A lysine projects from a strand of the target, an ABM domain-containing protein from Pseudomonas, and meets a glutamate on the nanobody (VHH) that serves as the starting binder. All structures and outcomes here come from computational prediction, and none has been tested at the bench.

Target sequence: MLKLAINTIELQAQMDDDLHMEILSLLNRIKRISPHCVKYNLTPNTSSDGWIIKFTWLDTASMRNHFSSESLQALLTLLVSRCSKLYFEETFSTLE

Starting nanobody: QVQLQESGGGLVQAGGSLRLSCAASGIIIRLHVMAWYRQTPGKQRERIAIITSLGGTAYVDSVKGRFTISRDDAKNTMYLQMNSLIPEDTAVYYCNLEVDSGGYSESFWGRGTQVTVSS

Co-folded model of the target and the binder:
Amino acid sequence: MLKLAINTIELQAQMDDDLHMEILSLLNRIKRISPHCVKYNLTPNTSSDGWIIKFTWLDTASMRNHFSSESLQALLTLLVSRCSKLYFEETFSTLE
Amino acid sequence: QVQLQESGGGLVQAGGSLRLSCAASGIIIRLHVMAWYRQTPGKQRERIAIITSLGGTAYVDSVKGRFTISRDDAKNTMYLQMNSLIPEDTAVYYCNLEVDSGGYSESFWGRGTQVTVSS
């Protein structure tokens, strides 16, 4: 099975248009410089103000190498300052 | 509007080679993630090779070193070069293209092409 590495960030935020666009801009920046990034998404969770960020990577090494990137630090700085209940998870997918 | 058209399948002896093609229309493939899947009867469809929009590739262990995924942007066509084929590679092979828009995802599939590897 081809396993893709998934980095999931769950968060709570009062998501106005400016914050939404700032997050998407940083996610796109990470994908745009990462040949091994398959995709990203930012989707609402079922809870009030809940949101989920997912990055999908071709392999675990690529996923973990991006933790030291300047773009990820910018994302984390934004999330820590504007969001709450941050939860991070690494999983694998054989679908898609 | 978007259509994926597979070709290149067939019957081949073990140890042989085939090249599968997936010609796309209605969309520019360079911008999107594409993959090859295969399916044997009674089993779930398995993604065996993937190519990202920036050209990164990955393969399942069972085909790594034998299969190569690639794209020809000028022909708007994806390929799967399959070398050193074994009977276990017998399956229907499917072309897949995924369009992602941050929170929206749409997947397109070809009809599939049969590959049969005889011993």
């Amino acid at each position: 099975m081809l396993k893709l590495a998934i980095n999931t960030i769950e968060l709570q935020a009062q998501m106005d248009d400016d914050l939404h666009m700032e997050i998407l801009s940083l996610l796109n920046r990470i994908k745009r410089i990462s040949p091994h990034c398959v995709k990203y998404n930012l989707t609402p969770n079922t809870s009030s103000d809940g949101w989920i960020i997912k990055f999908t990577w071709l392999d675990t090494a690529s996923m973990r190498n991006h933790f030291s990137s300047e773009s990820l630090q910018a994302l984390l700085t934004l999330l820590v300052s504007r969001c709450s209940k941050l939860y991070f998870e690494e999983t694998f997918s054989t679908l898609e | 509007q978007v259509q994926l058209q597979e070709s290149g399948g067939g019957l081949v002896q073990a140890g042989g080679s085939l090249r599968l093609s997936c010609a796309a229309s209605g969309i520019i493939i360079r911008l999107h993630v594409m993959a090859w899947y295969r399916q044997t009867p009674g089993k779930q469809r398995e993604r065996i090779a993937i190519i990202t929009s920036l050209g990164g590739t990955a393969y399942v262990d069972s085909v790594k070193g034998r299969f190569t995924i690639s794209r020809d942007d000028a022909k708007n066509t994806m390929y799967l070069q399959m070398n050193s084929l074994i009977p276990e590679d017998t399956a229907v092979y499917y072309c897949n293209l995924e369009v992602d828009s941050g929170g929206y995802s749409e997947s397109f599939w070809g009809r599939g092409t049969q590959v049969t590897v005889s011993s």

Numbering runs sequentially along each chain, not by an antibody scheme. The lysine is target K39, and its salt bridge partner is E98 in the binder's CDR3, a loop that also hydrogen-bonds backbone to backbone with target L42. CDR2 lies against target K31, R32, P35, V38 and L58, while the framework reaches target M1, L2 and L4. Mutations are always in the binder. Each design is built on and compared with the incumbent, the best design so far, which changes only where stated.

Q: L54 in CDR2 packs against target R32 and P35. What does L54F do?

A: It is predicted to weaken binding. F54 keeps the contact with R32 but loses P35, and binder S53 loses its hydrogen bond to target K31. The rigid ring probably fits less well than leucine and displaces its neighbour.

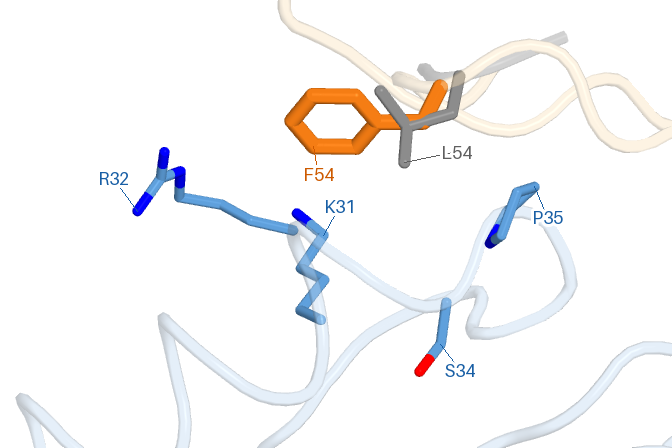
L54F beside target K31, R32, S34 and P35, with the old side chain gray, the new one orange and the target's residues blue. These views use one predicted model apiece and draw its polar contacts as dashes; the text goes by what most predictions agree on, which may be fewer bonds.

Q: In CDR2, S53 hydrogen-bonds to target K31, L54 rests on R32 and P35, and G56 grazes P35, H36 and L58. How does S53W/L54Y/G56F fare?

A: Predicted affinity decreases sharply, and no reliable binding arrangement emerges. Three aromatic side chains may overcrowd this short loop, though their effects cannot be separated.

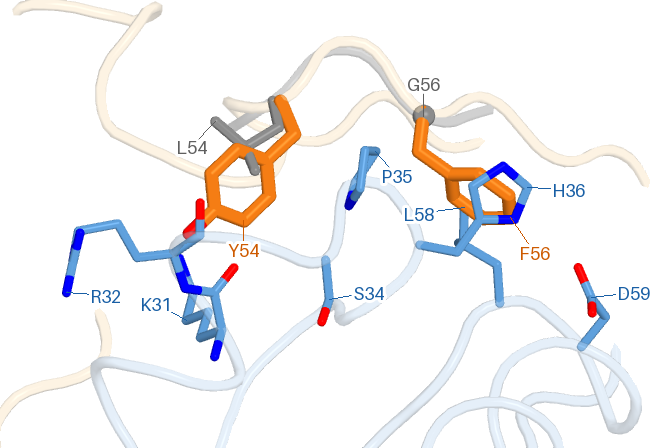
L54Y and G56F, overlaid on the incumbent's pose, near target K31, R32, P35, H36 and L58.

Q: Y59 in CDR2 only brushes target L2. What follows from Y59F?

A: Predicted affinity is essentially unchanged. F59 brushes L2 just as lightly, and framework E46 gains a hydrogen bond to the backbone of target M1. The tyrosine hydroxyl seems to contribute little.

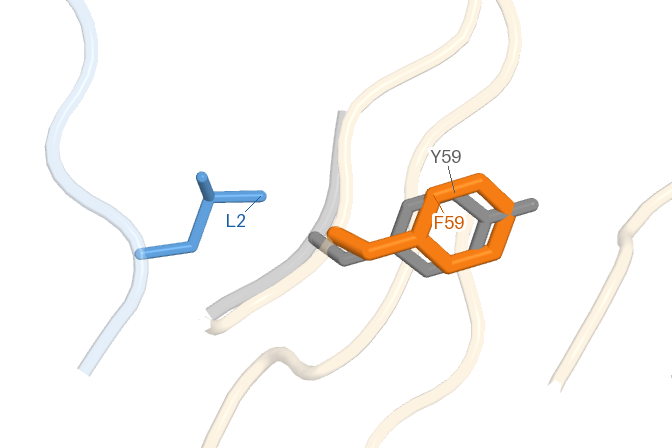
Y59F beside target L2.

Q: Binder S53 hydrogen-bonds to target K31, and binder A58 in CDR2 packs on target L58. What about S53W/A58S?

A: The pair is predicted to destabilize the complex greatly, leaving its geometry uncertain. Tryptophan replaces a small hydrogen-bonding group with bulk, and serine puts a hydroxyl against a leucine. Either could be responsible.

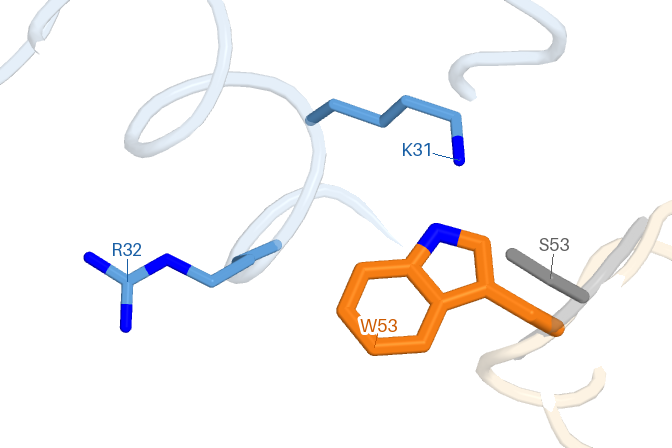
S53W beside target K31 and R32.

Q: Binder V33 in CDR1 packs on target V38, while G56 skims target P35, H36 and L58. How does V33P/G56M compare?

A: This design is predicted to bind far more weakly and has no dependable docked position. Proline may distort the backbone at the end of CDR1, or methionine may be awkward in the CDR2 turn.

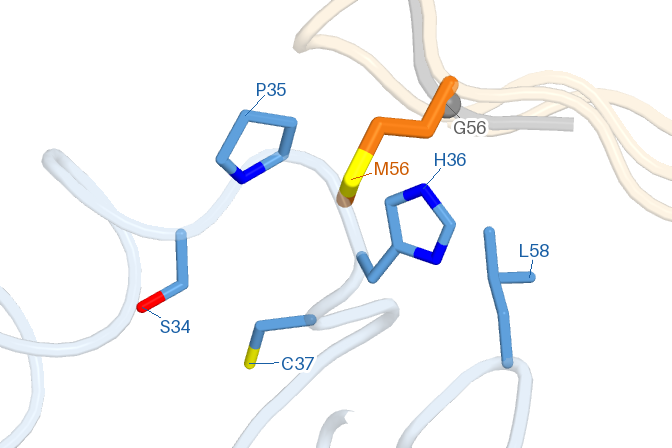
G56M, overlaid on the incumbent's pose, near target S34, P35, H36, C37 and L58.

Q: In CDR2, I50 packs on target L2, V38 and L58, T57 grazes target L58, and A58 packs against it. What does I50M/T57V/A58E do?

A: A large decrease in predicted affinity follows, and the binder cannot be placed with confidence. Glutamate brings a charge to a hydrophobic patch, a plausible cost, although the other mutations may share the blame.

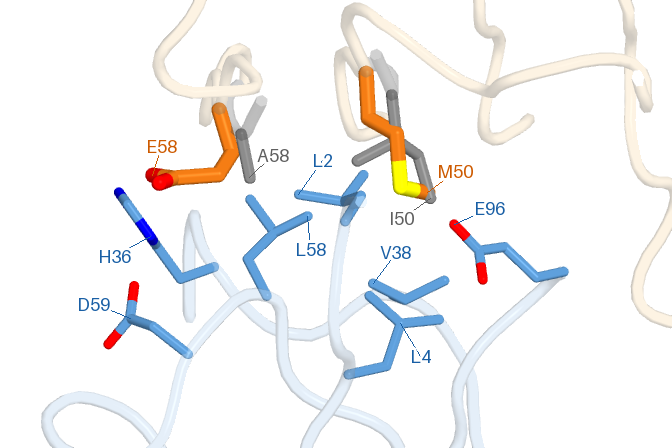
I50M and A58E among target L2, L4, V38, L58 and D59.

Q: Binder A58 touches target L58, and D100 in CDR3 lies against target K39. What comes of A58I/D100K?

A: The mutations are predicted to weaken binding greatly, with no trustworthy model of the interface. K100 would face another lysine and might be repelled, while isoleucine may need more room than alanine leaves.

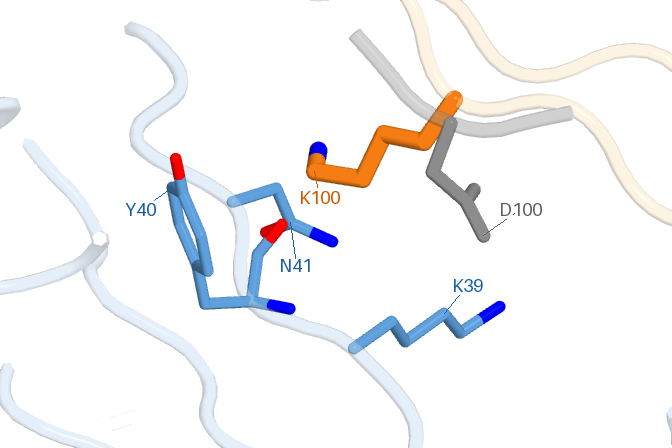
D100K, overlaid on the incumbent's pose, near target K39, Y40 and N41.

Q: Binder L54 contacts target R32 and P35, Y59 brushes L2, and D100 meets K39. How does L54Y/Y59F/D100P fare?

A: Predicted affinity falls steeply, and the docking is unresolved. Y59F is neutral alone, so suspicion falls on a ring at 54 and on proline, which restricts the CDR3 backbone.

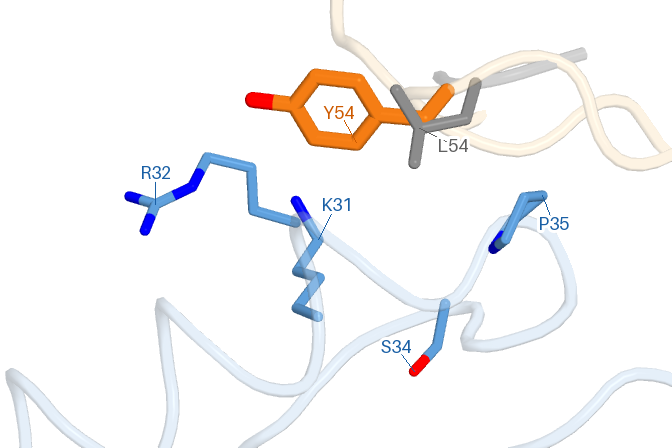
L54Y beside target K31, R32, S34 and P35.

Q: With binder Y59 at the edge of target L2 and D100 against target K39, what does Y59L/D100K do?

A: It is predicted to bind much more weakly, without a settled orientation. D100K now appears in two such designs, which is consistent with repulsion from K39, but it is never tested alone.

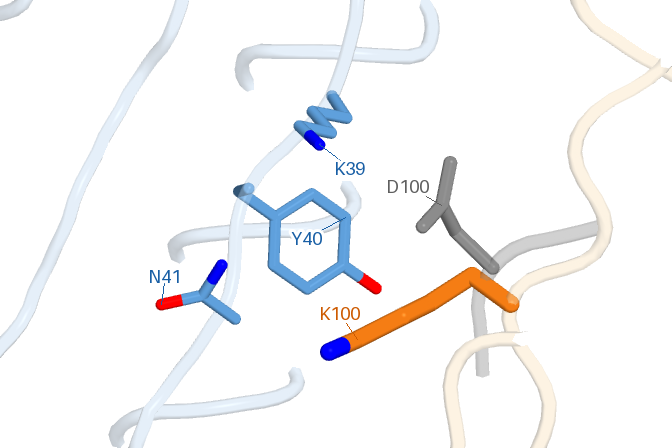
D100K, placed on the incumbent's pose, beside target K39, Y40 and N41.

Q: G103 in CDR3 makes only glancing contact with target N41, L42 and T43. What is the effect of G103R?

A: Predicted affinity stays about level. The arginine reaches target H20, packing against it and forming a hydrogen bond. The cost of ordering a long side chain, or of losing glycine's flexibility, may cancel that gain.

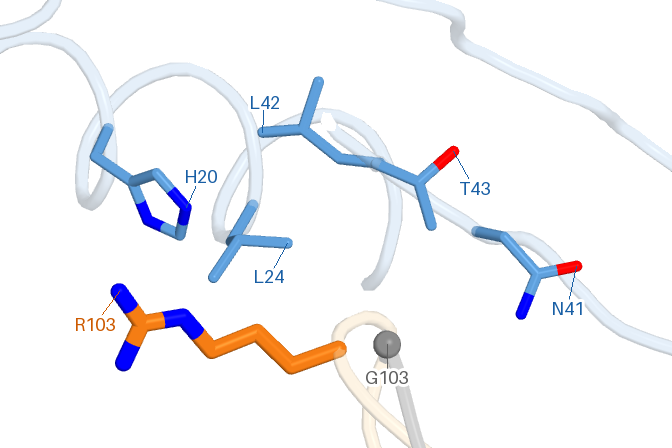
G103R with target H20, L24, N41, L42 and T43.

Q: Binder L54 packs on target R32 and P35, A58 packs on L58, and G103 skirts N41 to T43. What about L54R/A58Y/G103R?

A: The combination is predicted to destabilize the complex severely, and no convincing arrangement is found. Since G103R alone is tolerated, CDR2 is the likelier source. R54 would approach the positive target K31 and R32, and Y58 is much larger than alanine.

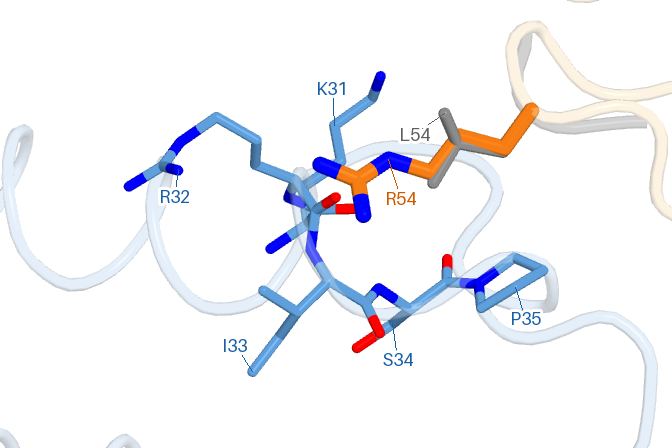
L54R, overlaid on the incumbent's pose, near target K31, R32, I33, S34 and P35.

Q: Binder D100 lies against target K39. What happens with D100Q?

A: Predicted affinity increases greatly, and this design becomes the incumbent. Q100 packs on target Y40 and hydrogen-bonds to its backbone. The backbone bond to target L42 now comes from binder G103 instead of G102, and binder Y104 packs on target T43. Glutamine is longer than aspartate and can donate hydrogen bonds, which probably lets it engage the strand edge and reseat CDR3.

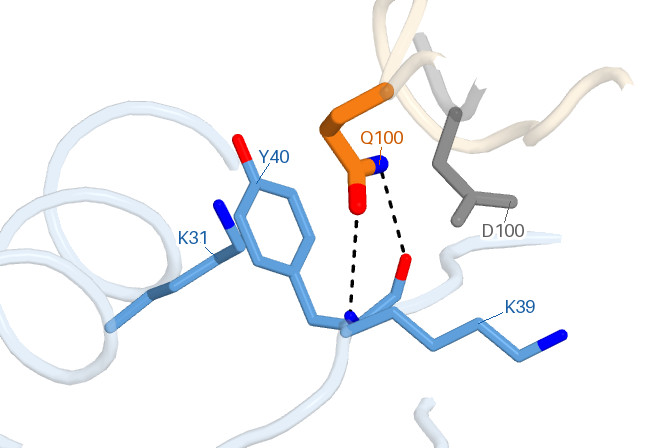
D100Q with target K31, K39 and Y40.

Q: In the new incumbent, binder V33 packs on target V38, L54 on I33, S34 and P35, and Q100 bonds to Y40. How does V33D/L54R/Q100D fare?

A: It is predicted to bind far more weakly, with no reliable placement. Q100D undoes the previous gain, while the other mutations put charges where hydrophobic side chains sat, so all three are plausible contributors.

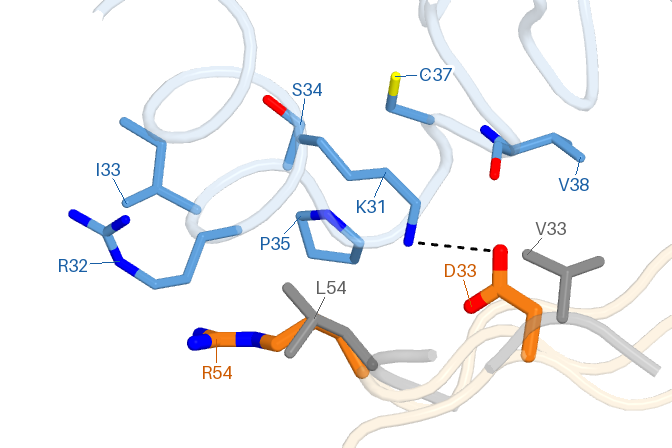
L54R and V33D near target K31, R32, I33, P35 and V38.

Q: In CDR3, G102 grazes target L24 and Y40, G103 pairs with the L42 backbone, and S105 brushes K39 and N41. What does G102I/G103M/S105N do?

A: Predicted affinity decreases. I102 packs on target M21, L24, S25 and N28, but M103 and N105 make no lasting contact, and the L42 bond disappears. Binder E46 and Q100 gain packing, while R47 loses target L4, T52 loses V38, and S53 loses its bond to K31. The new helix contact may come at the price of pulling the binder out of position.

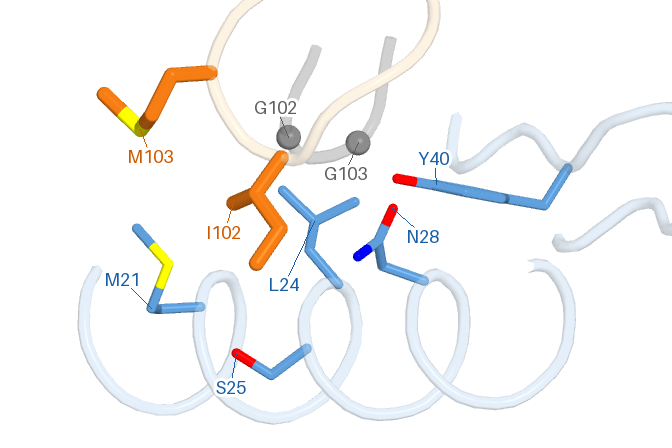
G102I and G103M, with the old binder overlaid on the new pose, near target M21, L24, S25, N28 and Y40.

Q: Binder G56 lightly touches target P35, H36 and L58. What results from G56A?

A: There is no appreciable change in predicted affinity. The added methyl packs on P35 and H36, so there appears to be room for it but little to gain.

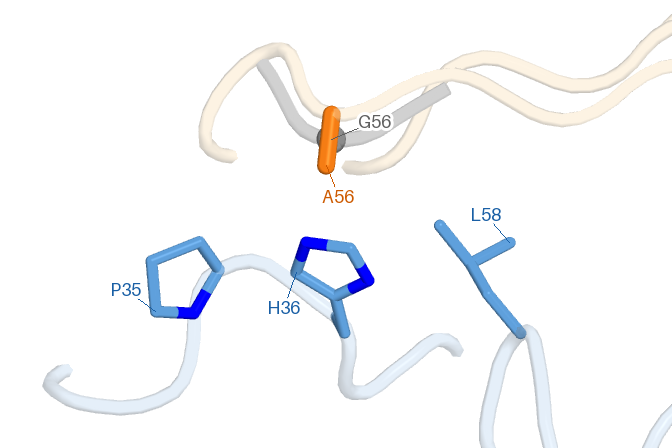
G56A beside target P35, H36 and L58.

Q: L31 in CDR1 grazes target K31, and S105 in CDR3 grazes target K39 and N41. How does L31Y/S105T compare?

A: The pair is predicted to strengthen binding and becomes the incumbent, retaining Q100. Y31 has no persistent target contact, whereas T105 packs on K39. Threonine's methyl may suit the lysine's hydrocarbon stem, and its branched shape favors an extended backbone, but neither mutation is tested alone.

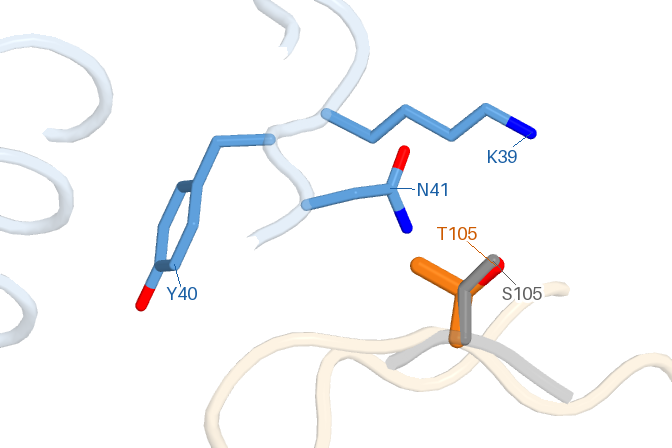
S105T beside target K39, Y40 and N41.

Q: Binder G56 skims target P35, H36 and L58, G103 bonds to the L42 backbone, and Y104 now just brushes N41. What about G56R/G103S/Y104F?

A: This design is predicted to bind more weakly. R56 packs on P35 and H36, S103 keeps the backbone bond and packs on L42, and F104 still only brushes N41. Binder Q100 gains target K31 and T52 trades V38 for H36, while L54 loses I33 and S34. A shift in CDR2 may outweigh the added contacts.

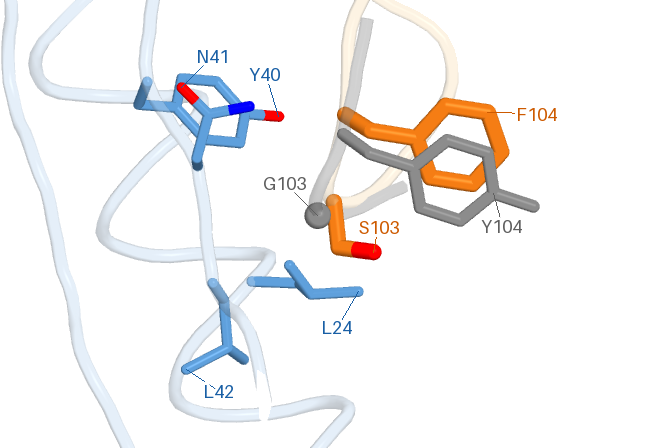
G103S and Y104F near target L24, Y40, N41 and L42.

Q: In CDR1, I28 has no stable target contact and V33 packs on target V38, while Y104 in CDR3 brushes target N41. What does I28T/V33A/Y104R do?

A: It is predicted to stabilize the complex and becomes the incumbent. T28 stays clear of the target, A33 only grazes V38, and R104 only grazes N41. Elsewhere, the binder's Y31 backbone gains a hydrogen bond to target K31, T52 gains packing on H36 and C37, and V60 loses L2. The smaller alanine may let the loops settle closer, but the mutated residues' own contacts do not explain the gain.

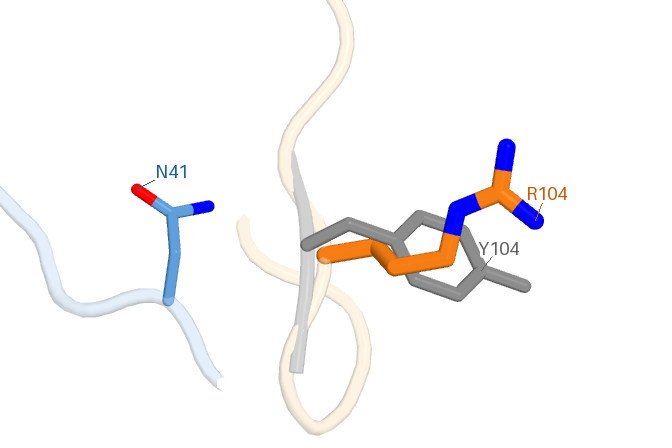
Y104R beside target N41.

This last incumbent is the best design overall. It carries I28T/L31Y/V33A/D100Q/Y104R/S105T and is predicted to bind much more tightly than the start, with a confidently modelled interface.

Final nanobody: QVQLQESGGGLVQAGGSLRLSCAASGITIRYHAMAWYRQTPGKQRERIAIITSLGGTAYVDSVKGRFTISRDDAKNTMYLQMNSLIPEDTAVYYCNLEVQSGGRTESFWGRGTQVTVSS

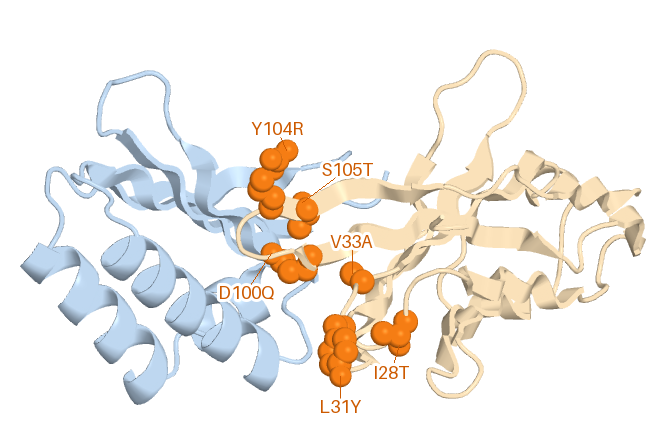
The whole final complex, with the target pale blue, the binder pale orange and the side chains that differ from the start as orange spheres.

The predictions favor a binder that follows the target strand from K39 to L42. That means acidic E98 opposite K39, glutamine at 100 bonding to the Y40 backbone, and a backbone bond from 103 to L42, here supplied by glycine. Threonine at 105 packs on K39 and, in the final model, hydrogen-bonds to N41. Of the retained mutations, only D100Q shows its benefit in isolation.

In CDR2, the predictions favor the original compact, uncharged side chains. Binder I50 and A58 cover the hydrophobic patch around target L58, T52 bonds to the P35 backbone, and L54 lies along target I33 to P35. Framework E46, R47 and V60 hold the target's N-terminal end.

The predictions argue against phenylalanine at binder position 54. Less certainly, because the mutations come in groups, they disfavor bulk at 53 and 56, replacing A58, arginine or tyrosine at 54, proline or aspartate at 33, and lysine or proline at 100. Extra side-chain contacts alone do not ensure higher predicted affinity, especially when the existing CDR2 and strand contacts are disturbed.